# Binder notes: the Lys, Ser and Val surface of DgyrCDS12192

## The target site

One lysine stands out on this face of the target, DgyrCDS12192: a positive charge on a helix, which the starting binder met with a glutamate. Near it in sequence lies a loop rich in serine, and hydrophobic patches fill much of the rest.

Target: MADSITVYYTSVSSDMQLKHKQTYILNILESKKIDFTVVDIAVEPEAKEKMREILENPKAIPPQLCKGDVYLGDYEAFYDAVENSELNTFLRL

Starting binder: GISEKEYEKLVDEIAKGGMAKLFIVGVLYDVAKQHSPVIAILIKIFRKNVKKMSEEFIREFFRSNREEFIAFYEANKDEIERRRAAQ

Predicted structure:
């Protein structure tokens, strides 16, 4: 059974770097027609705790990519995968 | 053009709710699906959760994404206004 890709996201932030990282990820996933779900921790407080549990990192912040309960990586890892033409491997597609 | 005052009026209409909220958000979503994936995702998040959002949170949601929404509106102004005028 294939788990779906989840992008943990925040719709409320004053951090411009965070917002740019989130936008980059969503734009790439959409342009490549990759199925994903967005989970917004600003509107779902329990989702923030779940994200941090999956990552085993109590200080984790969006954006983060997961596939089911498996951590895939953050923006830096996603960006590197795109630049090296490794995105499908990174996303376990 | 679309001023910050005009944006704030739009946000006020959305935050107060009612049929105006459904109409304008629907128009924005229809255009965004064709032209701006990020805006479409933001509107989808909003529509899914709006009944749980306070008026203050709705204002914060749109304030946090003001530059993105204004840029989207300016880039698609003719189509958005055409659709608004049709209904």
């Amino acid at each position: 059974m294939a788990d779906s890709i989840t992008v943990y996201y925040t719709s409320v932030s004053s951090d411009m770097q965070l917002k740019h990282k989130q936008t980059y990820i969503l734009n790439i996933l959409e342009s490549k027609k990759i199925d994903f779900t967005v989970v917004d921790i600003a509107v779902e407080p329990e989702a923030k705790e779940k994200m941090r549990e999956i990552l085993e990192n109590p200080k984790a912040i969006p954006p983060q990519l997961c596939k089911g309960d498996v951590y895939l990586g953050d923006y830096e890892a996603f960006y590197d995968a795109v630049e090296n033409s490794e995105l499908n491997t990174f996303l376990r597609l | 053009g679309i001023s910050e005052k005009e944006y704030e009026k739009l946000v006020d209409e959305i935050a107060k709710g009612g049929m105006a909220k459904l109409f304008i958000v629907g128009v924005l979503y229809d255009v965004a699906k064709q032209h701006s994936p990020v805006i479409a995702i933001l509107i989808k998040i909003f529509r899914k959760n709006v009944k749980k959002m306070s008026e203050e949170f709705i204002r914060e949601f749109f304030r946090s994404n003001r530059e993105e929404f204004i840029a989207f509106y300016e880039a698609n102004k003719d189509e958005i206004e055409r659709r608004r005028a049709a209904q």

The lysine is target Lys19, paired with binder Glu68. On binder helix 4, Asn65 and Phe61 met target Ser11, while Phe57 and Glu60 lay against Val12. On helix 3, Ile41 sat among target Leu26, Phe36 and Val38, and Pro37 rested on Glu30. All structures and binding effects here are computed predictions; nothing was measured.

## Val38 and the Phe57–Ser64 stretch

The first candidate carried Val38Tyr + Phe57Ile. Binder Val38 had made slight contact with target Thr23, Leu26 and Asn27, while Phe57 lay against Val12, Ala42 and Val43. Computed binding went down sharply, and the starting design remained the working design. Neither new side chain could be placed reliably; tyrosine's much greater size at 38 may have been part of the trouble.

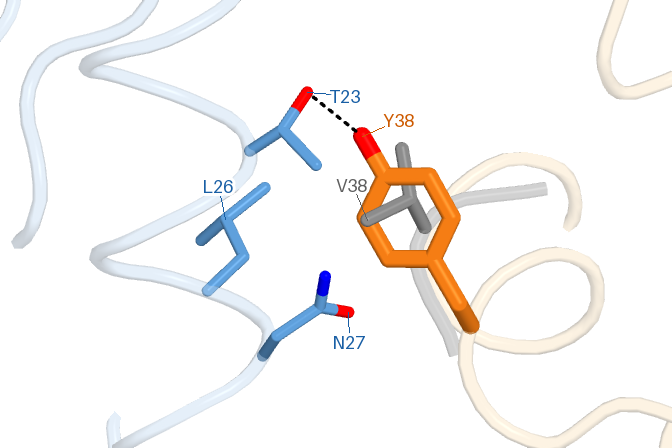
Binder mutation Val38Tyr near target Thr23, Leu26 and Asn27, with the old side chain in gray, the new one in orange and target residues in blue. Dashes in these pictures mark polar contacts in a single prediction; the text counts only contacts that most of the models share.

Next came Leu22Tyr + Phe61Met. Leu22 had no steady contact with the target; Phe61 rested on target Ser11. This candidate was a better predicted binder and became the working design. Met61 kept the Ser11 contact, and binder Leu42 now reached Ser11 too. Methionine's flexible, nonpolar chain may suit this spot, though the two mutations were not separated.

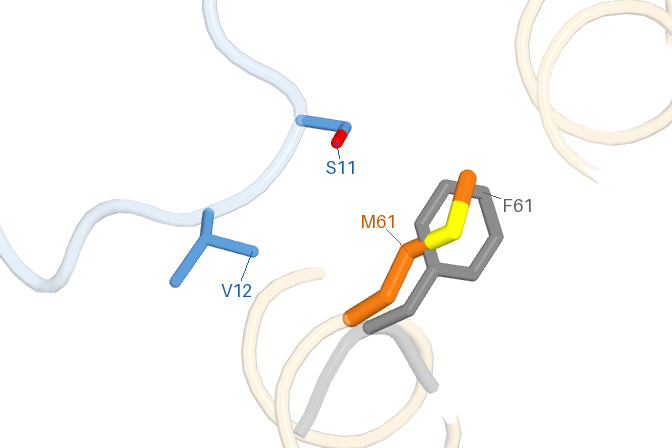
Binder mutation Phe61Met beside target Ser11 and Val12.

Phe57Lys + Ser64Asn followed. Phe57 still covered target Val12, Ala42 and Val43; Ser64 touched Val12, and its backbone hydrogen-bonded to Lys19. The pair was predicted to destabilize the complex strongly, so the working design stood. The model gave no dependable position for either replacement. A likely factor is the charge that Lys57 would bring to a hydrophobic patch.

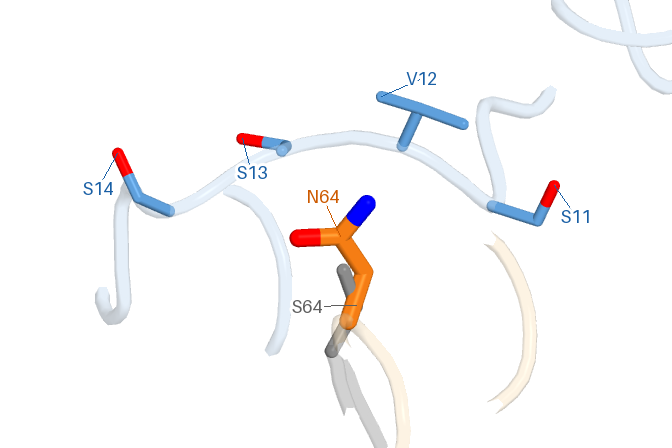
Binder mutation Ser64Asn near target Ser11, Val12, Ser13 and Ser14.

## Helix 3 from Pro37 to Lys52

One candidate combined Ile41Val + Leu42Ala + Met53Phe + Asn65Arg. Ile41 had packed against target Leu26, Phe36 and Val38, Leu42 against Tyr9 and Ser11, and Met53 lightly against Val43; Asn65's side chain hydrogen-bonded to the Ser11 backbone. It was a much poorer predicted binder and was set aside. None of the four new residues had a trustworthy placement. Valine's smaller hydrophobic surface at 41 may have contributed.

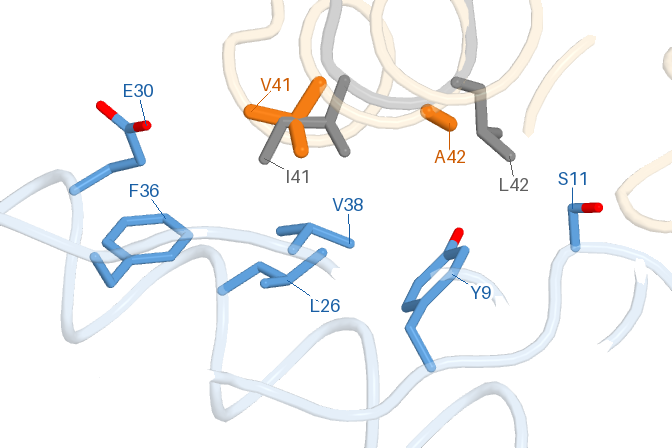
Binder mutations Ile41Val and Leu42Ala, with the variant laid onto the earlier design's pose, near target Tyr9, Ser11, Leu26, Glu30, Phe36 and Val38.

Ile2Val + Pro37Lys was tried next. Ile2 had no steady target contact, and Pro37 sat against target Glu30. Computed binding fell by a large margin, leaving the working design unchanged. Lys37 still lay against Glu30, and Val2 still touched nothing steadily. Opposite charges at 37 and 30 might have been expected to help, so the contacts do not explain the drop.

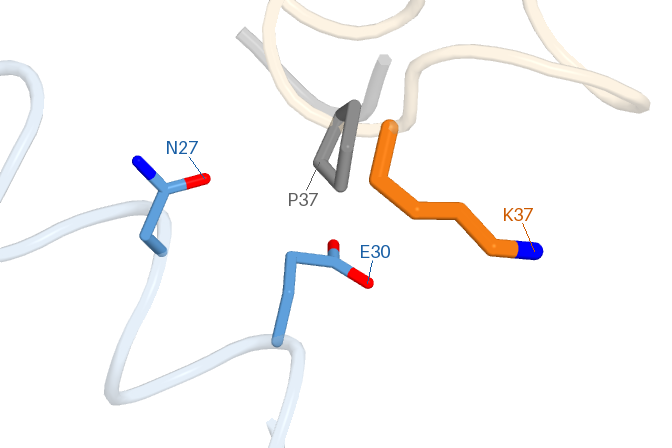
Binder mutation Pro37Lys near target Asn27 and Glu30.

Pro37Phe + Ser64His changed both helices. Pro37 had met Glu30, while Ser64 touched Val12 and bonded to Lys19 through its backbone. The complex was predicted to be strongly destabilized, and the mutations were dropped. Yet Phe37 reached target Leu26 and Phe36 as well as Glu30, and His64 added Ser13 while keeping the backbone bond. Leu42 lost its contact with Ser11, but that alone hardly accounts for so large a fall.

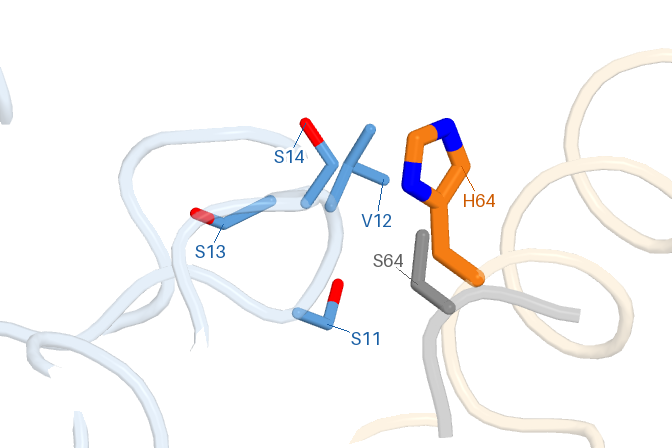
Binder mutation Ser64His near target Ser11, Val12, Ser13 and Ser14.

The following candidate held Val38Phe + Lys52Tyr + Ser64Tyr + Glu67Ile. Val38 lay against target Thr23 and Leu26, Ser64 against Val12 with its backbone bonded to Lys19; Lys52 only grazed Val43 and Glu44, as Glu67 did Met16. This was a far poorer predicted binder, and the working design held. All four replacements lacked a confident position. Phenylalanine, like tyrosine before it, may simply be too bulky at 38.

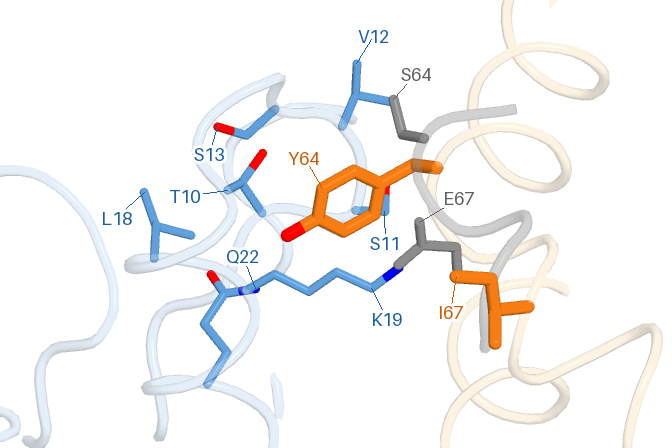
Binder mutations Ser64Tyr and Glu67Ile near target Thr10, Ser11, Val12, Ser13, Leu18, Lys19 and Gln22.

## Position 57 and its surroundings

Lys9Arg + Phe57Leu came next. Lys9 had no steady contact with the target, while Phe57 covered Val12, Ala42 and Val43. Computed binding went up, and both mutations were carried forward. Leu57 touched only Val43, but binder Met53 now packed there as well. Leucine stays hydrophobic while taking less room than phenylalanine, which may have let Met53 in.

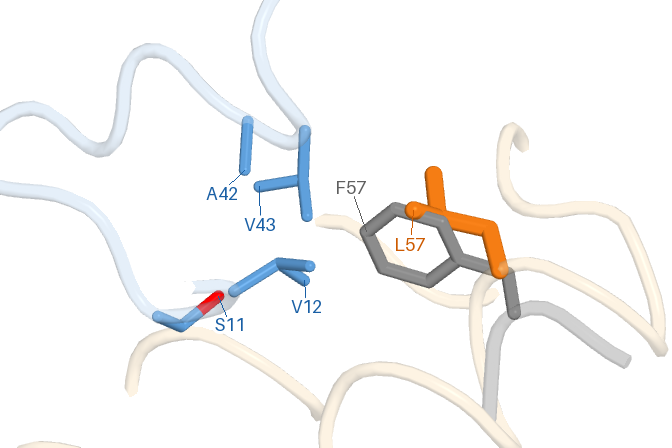
Binder mutation Phe57Leu near target Ser11, Val12, Ala42 and Val43.

Val38Glu + Leu57Met altered two hydrophobic positions. Val38 had brushed target Thr23, Leu26 and Asn27, and Leu57 rested on Val43. The result was a much poorer predicted binder, so the working design stayed. Glu38 hydrogen-bonded to Asn27 and lay against Thr23; Met57 kept Val43. Elsewhere, Ile41 gained Asn27, Lys44 paired with Glu30 and Lys52 with Glu44, while Pro37 lost Glu30, Ile41 lost Phe36 and Ile45 lost Asp40. A charge replacing a hydrophobic side chain near Leu26 may have cost more than the new bonds returned.

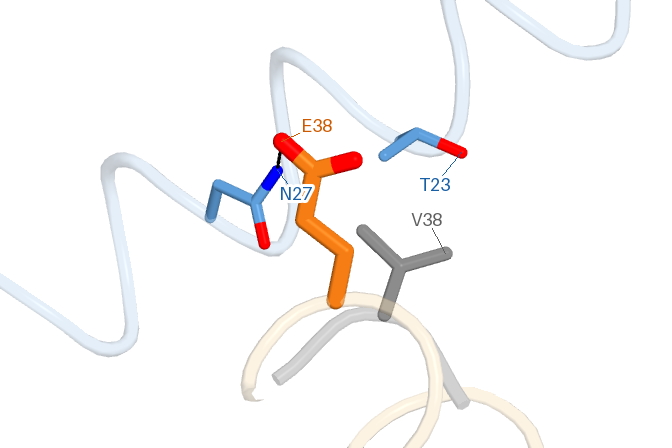
Binder mutation Val38Glu near target Thr23 and Asn27, with the old binder laid onto the new pose.

Then came Pro37Tyr + Ile41Leu + Met61Phe + Glu68Pro. Pro37 sat on target Glu30, Ile41 among Leu26, Glu30, Phe36 and Val38, and Met61 on Ser11; Glu68 formed the salt bridge with Lys19. The set was predicted to destabilize the complex greatly and went no further. Tyr37 and Phe61 kept their predecessors' contacts, and Leu41 lost only Glu30. Ser64's side chain lost its bond to the Ser13 backbone, and Pro68 touched nothing steadily. Proline carries no charge to pair with Lys19, a probable part of the loss.

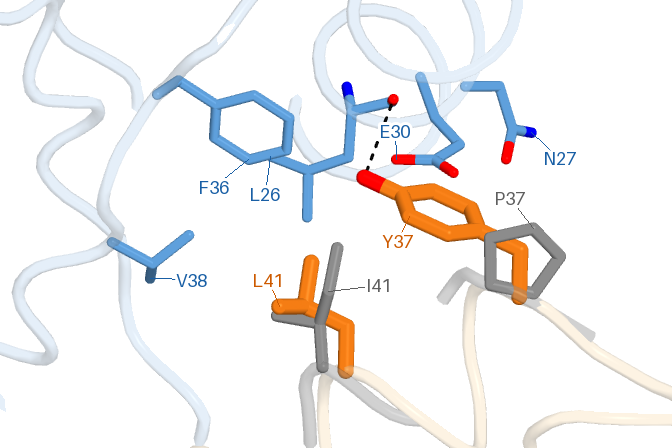
Binder mutations Ile41Leu and Pro37Tyr near target Leu26, Asn27, Glu30, Phe36 and Val38.

Another candidate joined Ile45Leu + Leu57Ile + Met61Phe + Ser64Gln. Ile45 lay against target Tyr9 and Asp40, Leu57 against Val43 and Met61 against Ser11. Ser64 touched Val12, with its side chain bonded to the Ser13 backbone and its own backbone to Lys19. Computed binding dropped heavily, and nothing was kept. No replacement was placed with confidence, so there are no new contacts from which to infer a cause.

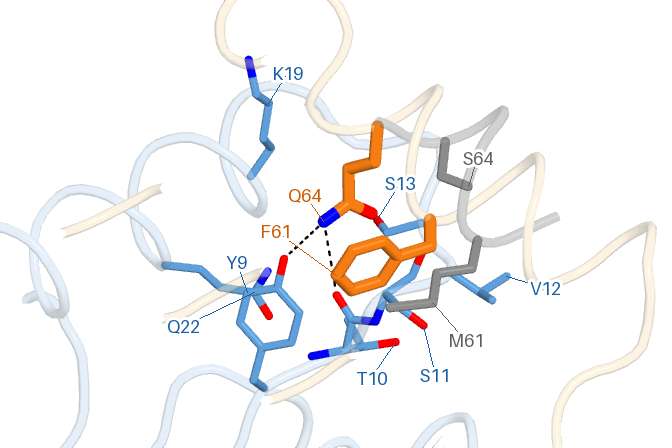
Binder mutations Ser64Gln and Met61Phe near target Tyr9, Thr10, Ser11, Val12, Ser13, Lys19 and Gln22.

## Position 42 and the Lys19 side

Ile39Met + Leu42Pro + Val50Leu + Glu67Lys came next. Only Leu42, resting on target Tyr9, had a steady contact to change. The candidate was a better predicted binder and became the working design. Pro42 merely skimmed Tyr9. Ile41 gained Asn27, Lys44 paired with Glu30 and Lys52 settled on Val43, while Pro37–Glu30, Ile41–Phe36 and Ile45–Asp40 contacts disappeared. The Lys44–Glu30 charge pair may have helped, but no single mutation can claim the gain.

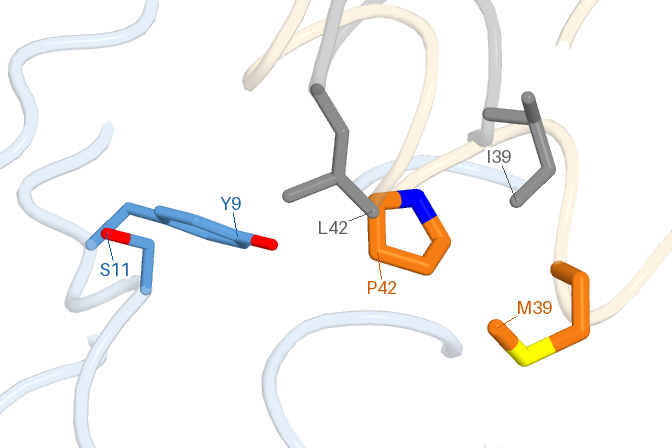
Binder mutations Leu42Pro and Ile39Met near target Tyr9 and Ser11.

Pro42Tyr + Asn65Leu was built on that design. Pro42 had its slight Tyr9 contact; Asn65's side chain hydrogen-bonded to the Ser11 backbone and to Lys19. It was a poorer predicted binder and was not kept. Tyr42 gained a hydrogen bond to target Thr23 and Leu57 reached Ala42, but Leu65 made only a faint contact with Lys19, and Ser64 lost its packing against Ser13. Leucine's side chain cannot hydrogen-bond, which probably mattered.

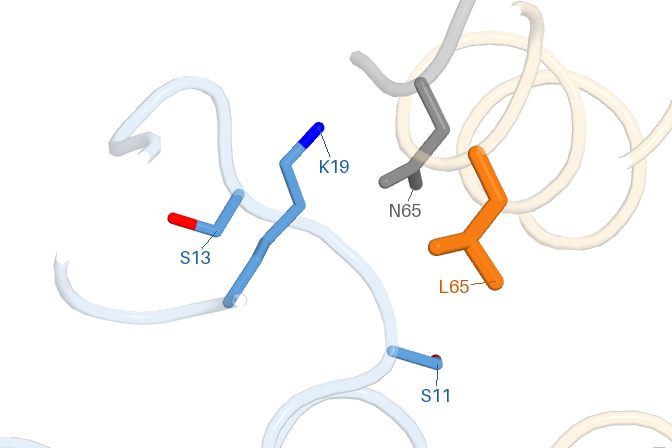
Binder mutation Asn65Leu near target Ser11, Ser13 and Lys19.

Pro42Gln + Ser64Tyr tested the same region. Pro42 again skimmed Tyr9, while Ser64 touched Val12 and Ser13, with its side chain bonded to the Ser13 backbone and its backbone to Lys19. Computed binding was essentially unchanged, and the working design was retained. Gln42 still grazed Tyr9. Tyr64 spread over Val12, Ser13 and Ser14 and kept the backbone bond, but lost the side-chain one; Met61 no longer met Ser11. Tyrosine's larger surface may have offset those losses.

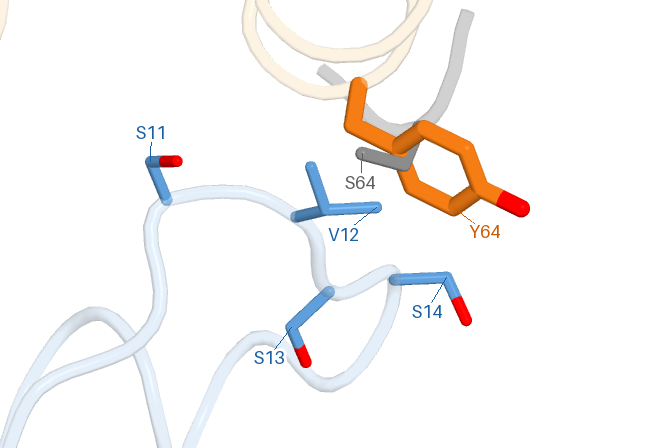
Binder mutation Ser64Tyr near target Ser11, Val12, Ser13 and Ser14.

## The Val43–Glu44 edge and Ile41

Ile41Val + Asn49Leu + Met53Leu + Glu60Gly spanned a wider area. Ile41 packed against target Leu26 and Asn27, Asn49 and Met53 against Val43, and Glu60 against Val12. The candidate was predicted to be far less stable as a complex, and the working design stood. None of the new residues was positioned reliably. Glycine has no side chain to replace Glu60's contact with Val12, one plausible contributor.

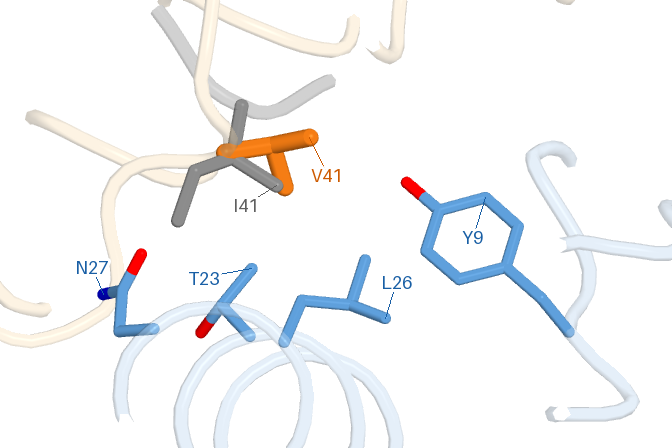
Binder mutation Ile41Val near target Tyr9, Thr23, Leu26 and Asn27.

Asn49Tyr + Glu60Leu followed. Asn49 had rested on target Val43 and Glu60 on Val12. Computed binding went down steeply, so neither was adopted. Tyr49 touched Asp40, Val43 and Glu44 and hydrogen-bonded to Glu44 and to the backbones of Val38 and Asp40; Leu60 kept Val12. Binder Lys52, however, lost its salt bridge with Glu44, which may explain some of the fall despite the added contacts.

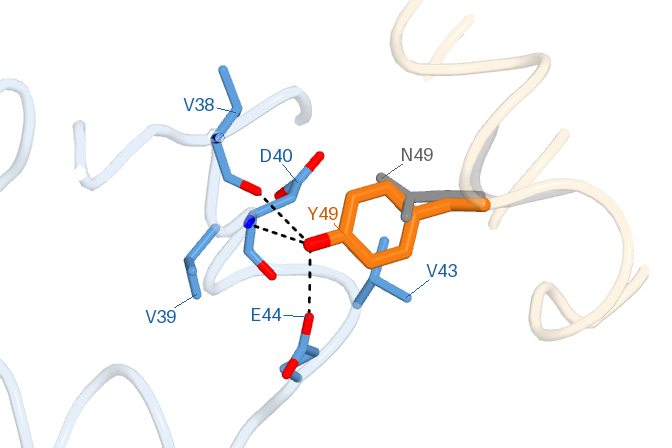
Binder mutation Asn49Tyr near target Val38, Val39, Asp40, Val43 and Glu44.

Ile41Leu + Asn49Asp + Lys52Val + Met53Lys changed four contact positions. Ile41 lay against target Leu26 and Asn27; Asn49, Lys52 and Met53 all met Val43, and Lys52 also paired with Glu44. This was a much poorer predicted binder and was rejected. Leu41 kept only Leu26, Val52 and Lys53 held Val43 weakly, and Ser64 lost Ser13. Asp49 stayed on Val43 but put a negative charge near Glu44, while Val52 removed the positive one: an unfavorable electrostatic change that likely contributed.

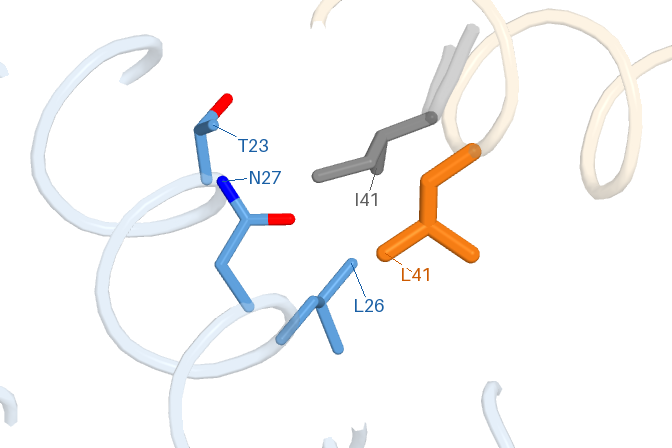
Binder mutation Ile41Leu near target Thr23, Leu26 and Asn27.

## The final complex

The overall best was the working design from the Leu42Pro candidate. It differed from the start by Lys9Arg + Leu22Tyr + Ile39Met + Leu42Pro + Val50Leu + Phe57Leu + Phe61Met + Glu67Lys, and was a much better predicted binder than the starting design, with a confidently modelled interface.

Final binder: GISEKEYERLVDEIAKGGMAKYFIVGVLYDVAKQHSPVMAIPIKIFRKNLKKMSEELIREMFRSNRKEFIAFYEANKDEIERRRAAQ

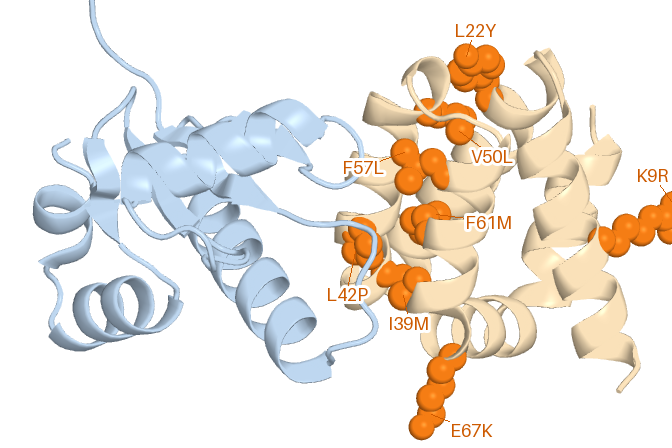
The whole final complex, with the target in pale blue, the binder in pale orange and the side chains that differ from the start as orange spheres.

## What this target wants from a binder

Every candidate combined mutations, so these lessons are what the predictions favor, not isolated effects. Around target Lys19 and the serine loop, they favored Glu68 for its charge and Asn65 for its hydrogen bonds. Ser64 also fit well; tyrosine there was neutral in one pairing, but part of a large loss in another. Met61 was favored over phenylalanine against Ser11.

Along helix 3, the predictions favored keeping Ile41 near Leu26 and Asn27, since both valine and leucine appeared only in losing sets. Val38 did best left small and nonpolar, and Pro37 left alone, for reasons the contacts do not settle. Position 42 was more permissive: proline arrived with a gain, and glutamine with no change.

Near Val43 and Glu44, Leu57 and Met53 supplied nonpolar contact, Lys52 a matching positive charge and Asn49 a neutral polar side chain. Glu60 was worth keeping beside Val12. The changes to avoid were a lysine at 57, an acid at 49 and the loss of charge at 52 or 68. Extra contacts were no guarantee either: Tyr49 and Phe37 both made more of them in candidates with much poorer predicted binding.